Designing a minibinder for a bacterial MIP18 family-like protein

A glutamate in a loop of the target offers an acidic side chain amid a largely hydrophobic site. The target is a bacterial MIP18 family-like domain-containing protein, and the binder is a helical miniprotein of 89 residues. All structures and outcomes here are computed predictions, with no binding measurements behind them.

Target sequence: MEERTKEQIWELLRKVHDPELGVNIVDLGLVYDLNWKDEHITVEMTLTTTGCPMHDMIAGGVRHVLLGELGFTSVDVNVVWEPAWQPAMMSEEAKEFLGYC

Starting binder: SLRRVHRAFARLAPHNRAELLLMKSRRIVRLARRRGTPIDYREARRMRDIVSSYSSPAMRLAKEVVEAIIAARSADDAIERMMRVLERQ

Predicted starting complex, target first:
């Protein structure tokens, strides 16, 4: 049985990008929490604004990169709005890429 | 400077998505200045198309700033044009 680590799940999530910004959702600070048990994983995440037109594309990308990986057969994406996303949540790499600093 | 462009935009049009798309767009100018190369006008036009798909006031301002990049002859000219757009508000 394949052993799962938090690091392996995070690495899969780094494959999901915001297609307009060209930055992965982990570096954007969009992933708030991961909860998994048995074959099921729930990803708690947010978006950069309410009503973001990228919502379904990003959520679909998360399901795509996780489903069938590490033994997961069920993936839930729970989009939350608290805490509200803010630029400070981005990694230093993402901030440098976008020119914040 | 390009920091002034971001600060002026954020003050006039506080909107997380518009700011991110503006930052992505001004990266085009930053790279051209750093490398001493012409502005990547293909990428600038791509960014214009992206911001144009939105309809909020913040995105309309972002579009004007991106249009200033497209009109520019050089990275320094782009910075001047972007600031003029923002100072007109």

That glutamate is the target's Glu20, which meets binder Arg17, Ile50 and Tyr54. The binder's second helix also lies against target Leu21, Trp85 and the stretch from Glu96 to Tyr100. Each step mutates the working design, the best so far, and is compared with it.

1. What happens on changing binder leucine 21 to isoleucine? Result: the variant ranks worse. Either side chain, in the second helix, only grazes target Glu20 and Leu21. Elsewhere, binder His6 loses contact with target Tyr100, Met23 with Gly99, and Arg27 its packing on Phe97. Isoleucine branches close to the backbone and may shift the helix, so the starting design stays.

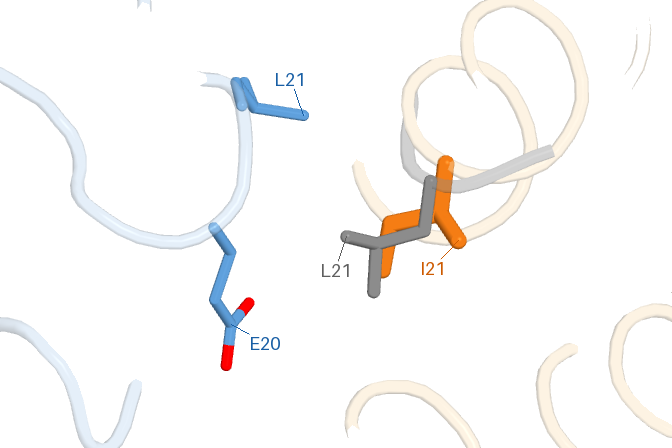
Leucine 21 to isoleucine beside target Glu20 and Leu21, with the old side chain gray, the new one orange and target residues blue. Here and below, any dashes link polar atoms that lie close in one sampled model; the text follows the consensus of the predictions, so the two can differ.

2. How does the binder fare with tyrosine 54 to alanine, in a loop? Result: a large predicted loss, and the mutation is dropped. Tyr54 hydrogen-bonds to target Glu20 and packs against Glu20 and Pro53. Alanine has neither the hydroxyl nor the ring, which probably explains why the variant cannot be placed reliably on the target.

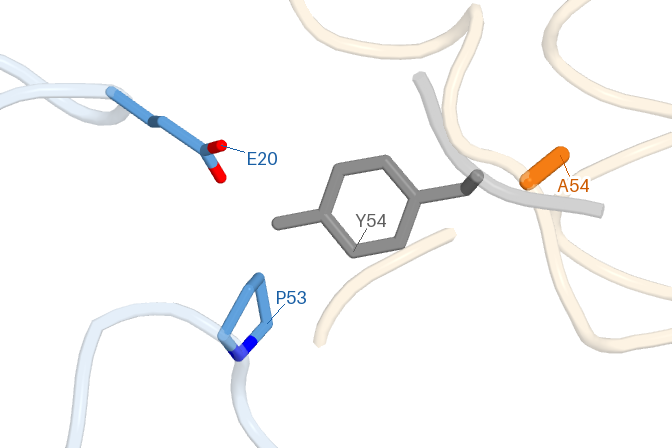
Tyrosine 54 to alanine, with target Glu20 and Pro53.

3. What follows from asparagine 16 to histidine, lysine 24 to glutamate and arginine 27 to alanine, all in the second helix? Result: the trio ranks far worse and is discarded. Before the change, Asn16 hydrogen-bonds to the backbone of target Trp85, Lys24 lies against target Leu21, Phe97 and Leu98, and Arg27 hydrogen-bonds to the Phe97 backbone. Afterwards no dependable binding mode emerges, and the blame cannot be divided.

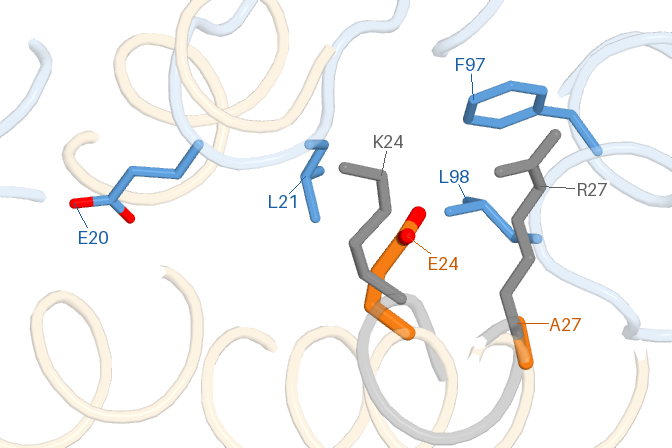
Lysine 24 to glutamate and arginine 27 to alanine, overlaid on the earlier pose, with target Glu20, Leu21, Phe97 and Leu98.

4. And arginine 27 to asparagine by itself? Result: a predicted gain, making this the working design. The shorter amide keeps the hydrogen bond to the target's Phe97 backbone and packs against Leu98 and Gly99 in place of Phe97. Binder Met23 loses touch with Gly99, and Arg30 gives up its own bond to Phe97. The backbone bond from position 27 apparently needs no positive charge.

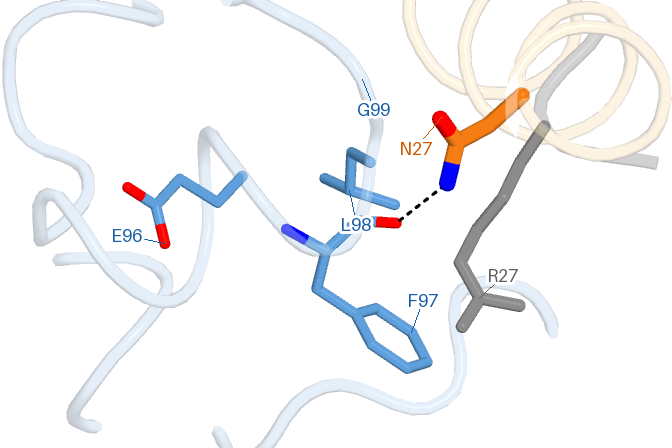
Arginine 27 to asparagine, with target Glu96, Phe97, Leu98 and Gly99.

5. What does methionine 23 to leucine do, a turn away on the same helix? Result: predicted binding is much weaker, so Met23 stays. Leucine keeps methionine's contact with target Tyr100 and adds Leu98. Binder Leu21 now rests on target Leu21, while binder Asn27 loses Gly99. These modest shifts do not explain so large a drop.

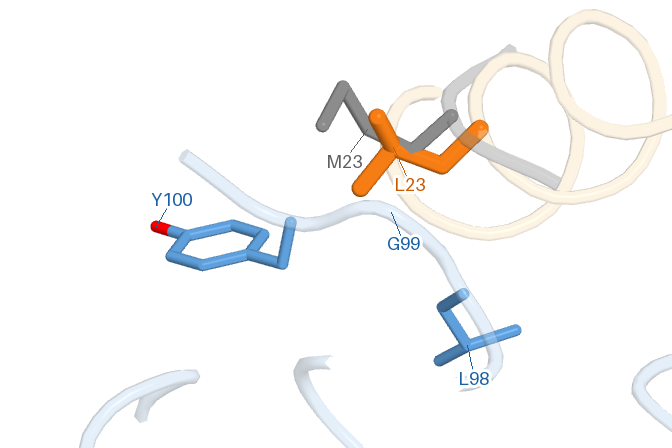
Methionine 23 to leucine, with target Leu98, Gly99 and Tyr100.

6. What comes of combining asparagine 16 to histidine, lysine 24 to glutamine and arginine 30 to leucine? Result: the variant is far inferior by the score and is set aside. In the working design these binder residues hydrogen-bond to the target backbone at Thr48, Leu21 and Glu96, respectively. The variant has no trustworthy pose. Disturbing anchors all along the helix is a plausible cause, though no mutation is isolated.

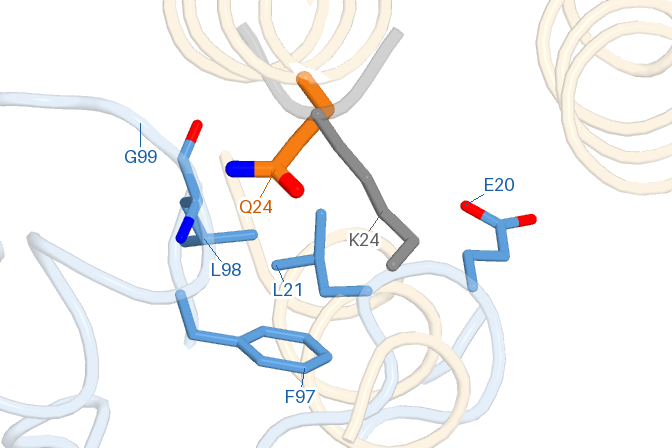
Lysine 24 to glutamine, overlaid on the earlier pose, with target Glu20, Leu21, Phe97, Leu98 and Gly99.

7. How about alanine 10 to valine in the first helix, together with methionine 23 to leucine and asparagine 27 to arginine? Result: this ranks better, and all three enter the working design. Position 10 has no lasting target contact before or after. Leu23 sits on target Tyr100 as methionine does, and Arg27 again packs on Phe97 while bonding to its backbone. Binder Glu19 gains a hydrogen bond and packing with Tyr100, and Arg17 reaches target Thr49, while binder Asn16 lets go of Thr48 and Leu20 of Tyr100. No single mutation earns the credit, but the contrast with step 5 suggests that the effect of Leu23 depends on the residues around it.

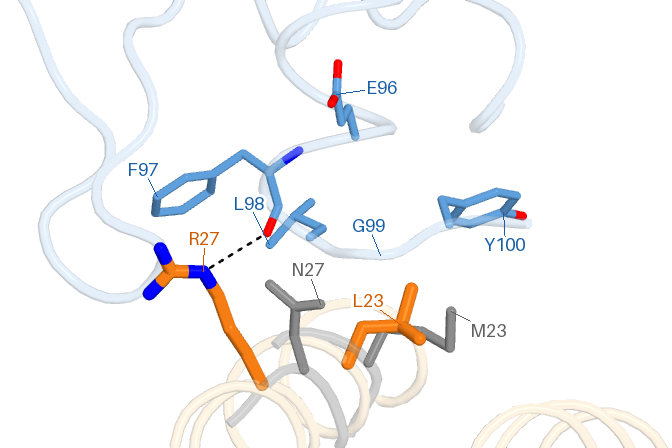
Asparagine 27 to arginine and methionine 23 to leucine, with target Glu96 through Tyr100.

8. What is the effect of lysine 24 to glutamate alone? Result: predicted binding is far weaker, and lysine is retained. Its long hydrocarbon stem spans target Leu21, Phe97 and Leu98, whereas glutamate reaches only Leu21. The shorter residue probably covers this hydrophobic patch poorly, and it also brings negative charge near an acidic loop.

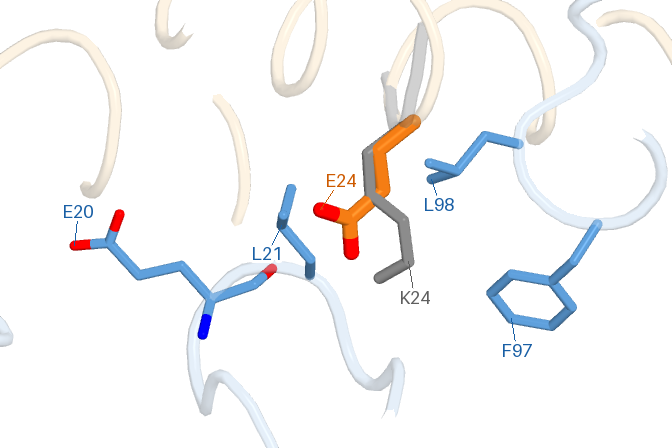
Lysine 24 to glutamate, with target Glu20, Leu21, Phe97 and Leu98.

9. Where do leucine 23 to lysine, arginine 26 to asparagine and arginine 27 to alanine lead? Result: to a large predicted loss, so none is kept. The original residues pack on target Tyr100 and hydrogen-bond to the backbones of Gly99 and Phe97, respectively. With all three replaced, the binder's placement becomes uncertain, perhaps because its hold on this stretch is disrupted all at once.

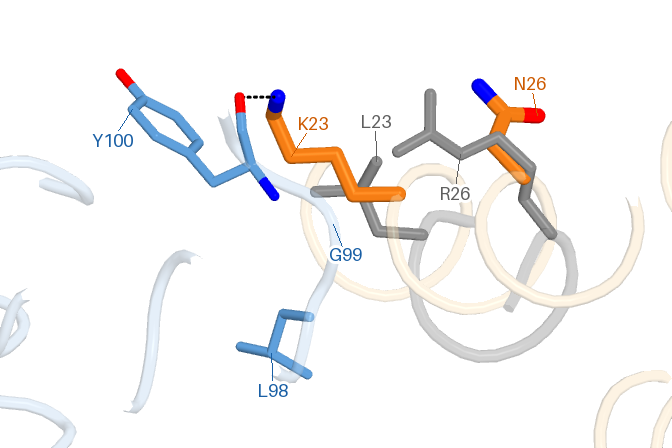
Leucine 23 to lysine and arginine 26 to asparagine, with target Leu98, Gly99 and Tyr100.

10. What about leucine 23 to isoleucine? Result: it ranks worse, leaving Leu23 in place. Isoleucine touches target Leu98 and Gly99 as well as Tyr100, and binder Arg27 picks up Leu98. However, binder Lys24 and Arg27 both stop packing on target Phe97. The new contacts seem a poor trade for covering that aromatic residue.

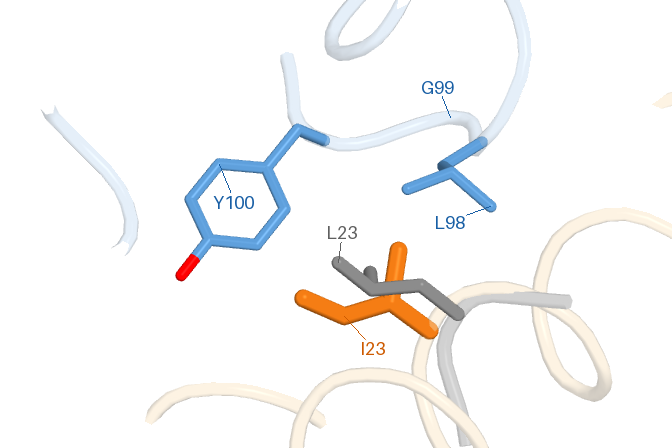
Leucine 23 to isoleucine, with target Leu98, Gly99 and Tyr100.

11. How does arginine 26 to methionine compare? Result: it is superior by the score and joins the working design. Arginine hydrogen-bonds to the backbone of target Gly99, while methionine makes no persistent target contact. Binder Glu19 also loses its hold on Tyr100. The contacts do not explain the gain, but they suggest these hydrogen bonds are dispensable.

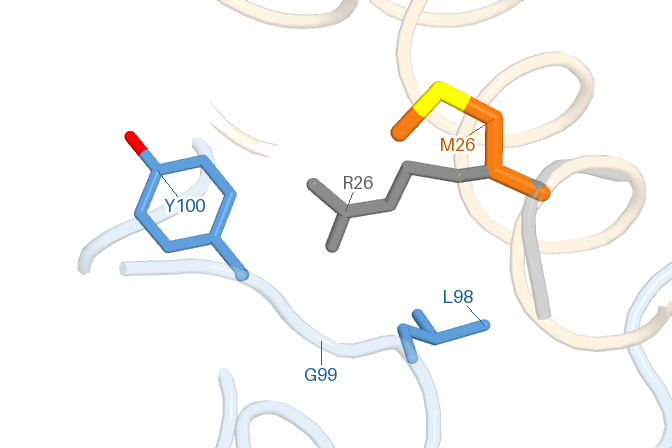
Arginine 26 to methionine, with target Leu98, Gly99 and Tyr100.

12. What happens with arginine 17 to serine, early in the second helix? Result: the variant ranks far worse and is rejected. Arg17 forms salt bridges with target Asp18 and Glu20, hydrogen-bonds to Thr48, and packs against Leu21 and Thr49. Small, neutral serine offers neither the reach nor the charge, likely the reason no convincing complex is predicted.

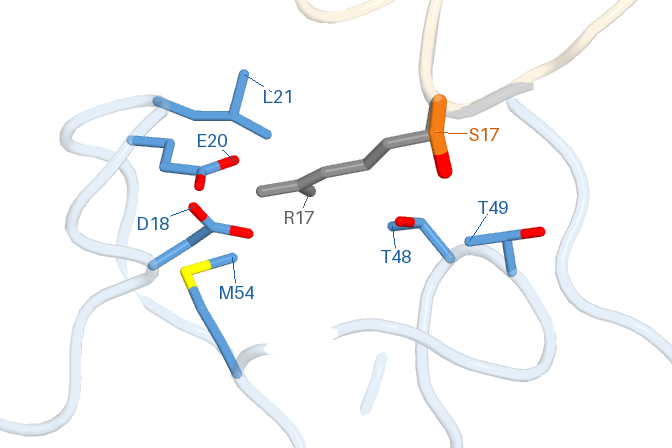
Arginine 17 to serine, overlaid on the earlier pose, with target Asp18, Glu20, Leu21, Thr48, Thr49 and Met54.

13. What do leucine 21 to glutamate, leucine 23 to glutamate and, in the third helix, arginine 46 to glutamine do together? Result: a large predicted loss, and the working design stands. Binder Leu21 and Arg46 only brush the target loop around Glu20, while Leu23 lies on target Leu98 and Tyr100. The variant finds no reliable pose. Extra negative charge beside an acidic loop and the loss of hydrophobic packing could both contribute.

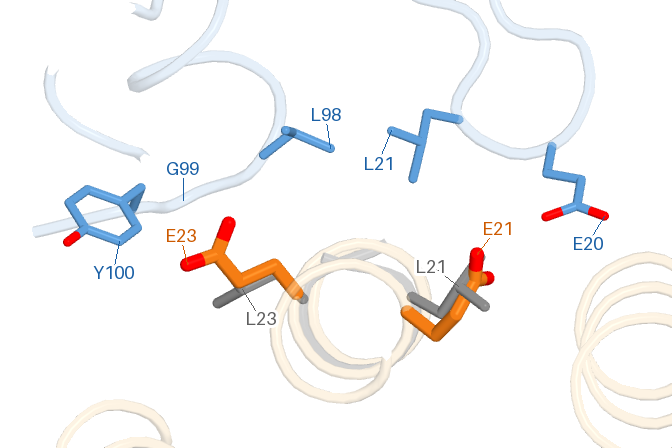
Leucine 23 to glutamate and leucine 21 to glutamate, overlaid on the earlier pose, with target Glu20, Leu21, Leu98, Gly99 and Tyr100.

14. How does the loop respond to tyrosine 54 to glutamate? Result: predicted binding is much weaker, so tyrosine remains. Glutamate loses the hydrogen bond and packing with target Glu20 and scarcely reaches Pro53. Contact with target Leu21 passes from binder Arg17 to binder Leu21. As with alanine, the ring and hydroxyl are probably missed, and here like charges may also repel.

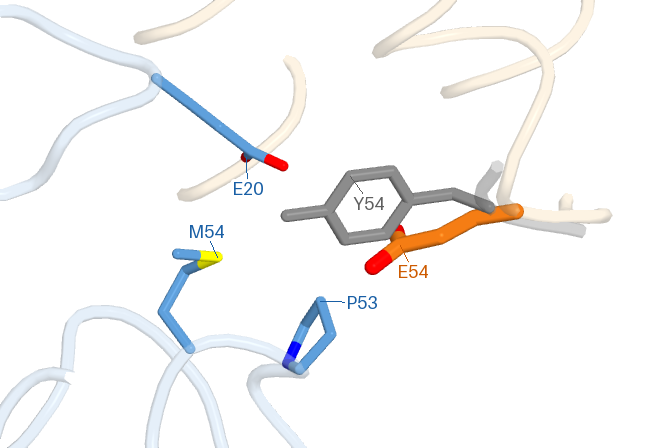
Tyrosine 54 to glutamate, with target Glu20, Pro53 and Met54.

15. What does isoleucine 50 to valine do in the third helix? Result: the ranking is essentially unchanged, and Ile50 stays. Both residues pack against target Glu20, so isoleucine's extra carbon appears to matter little.

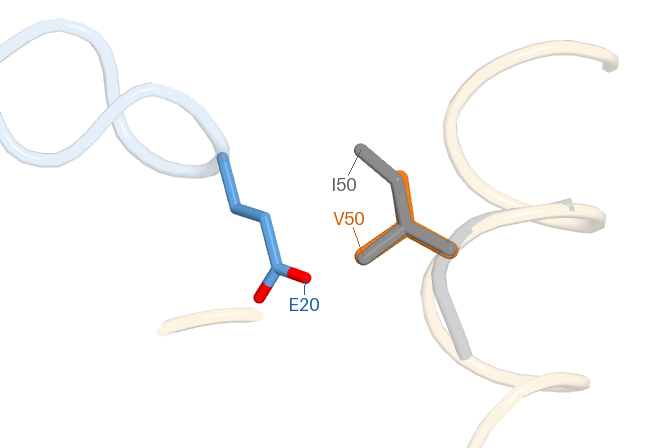
Isoleucine 50 to valine, with target Glu20.

16. What follows from arginine 3 to glutamine, arginine 27 to tyrosine and arginine 46 to methionine? Result: the set is far inferior by the score and is not adopted. Position 3, in the first helix, goes from packing on target Cys101 to skimming it. Tyr27 loses the backbone bond to target Phe97 and hardly touches it, and position 46 loses its faint contact with Pro19 and Glu20. Binder Lys24 leaves Phe97 and Leu98 and bonds to the Glu20 backbone, while Arg30 loses its bond to Phe97. Release of Phe97 may underlie the drop, though no one mutation can be blamed.

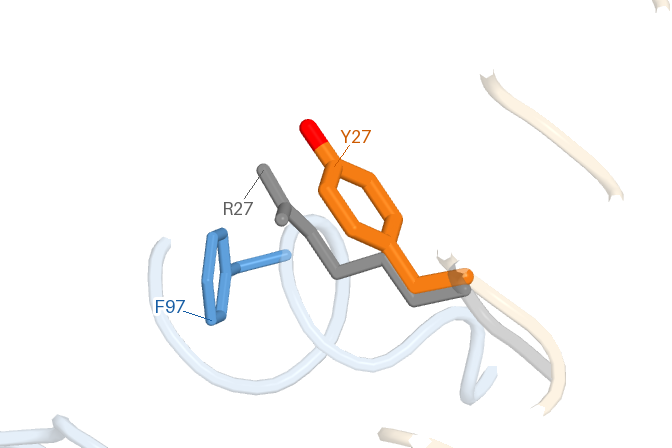
Arginine 27 to tyrosine, with target Phe97.

The best design overall comes from step 11. It carries alanine 10 to valine, methionine 23 to leucine and arginine 26 to methionine, ranks far better than the start, and has a confidently predicted interface.

Final binder: SLRRVHRAFVRLAPHNRAELLLLKSMRIVRLARRRGTPIDYREARRMRDIVSSYSSPAMRLAKEVVEAIIAARSADDAIERMMRVLERQ

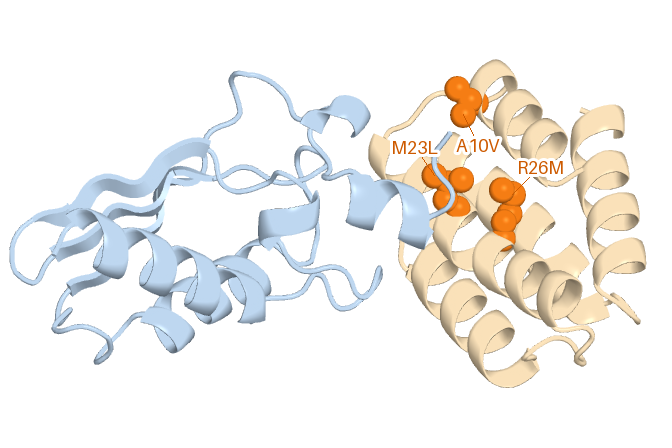
The final complex, with the target pale blue, the binder pale orange and side chains that differ from the start as orange spheres.

The predictions favor a binder that holds both the target's acidic loop and its hydrophobic patch. At the loop, they favor arginine at binder position 17 for Asp18 and Glu20, and tyrosine at 54 for Glu20 and Pro53. Isoleucine or valine serves at 50.

On the patch, they favor a long lysine at 24 across target Leu21, Phe97 and Leu98, and a hydrogen-bond donor at 27, arginine or asparagine, for the Phe97 backbone. Position 23 suits a hydrophobic residue against Tyr100, with leucine preferred to isoleucine but faring well only alongside Val10 and Arg27. Position 26 does better as methionine than as arginine, despite lacking steady contact. Binder Asn16 and Leu20 cover target Trp85 throughout the starting and final interfaces, though neither is tested alone.

The predictions disfavor small residues at 17 and 54, glutamate at 24 or 54, isoleucine at 21, and changes to several anchoring residues at once.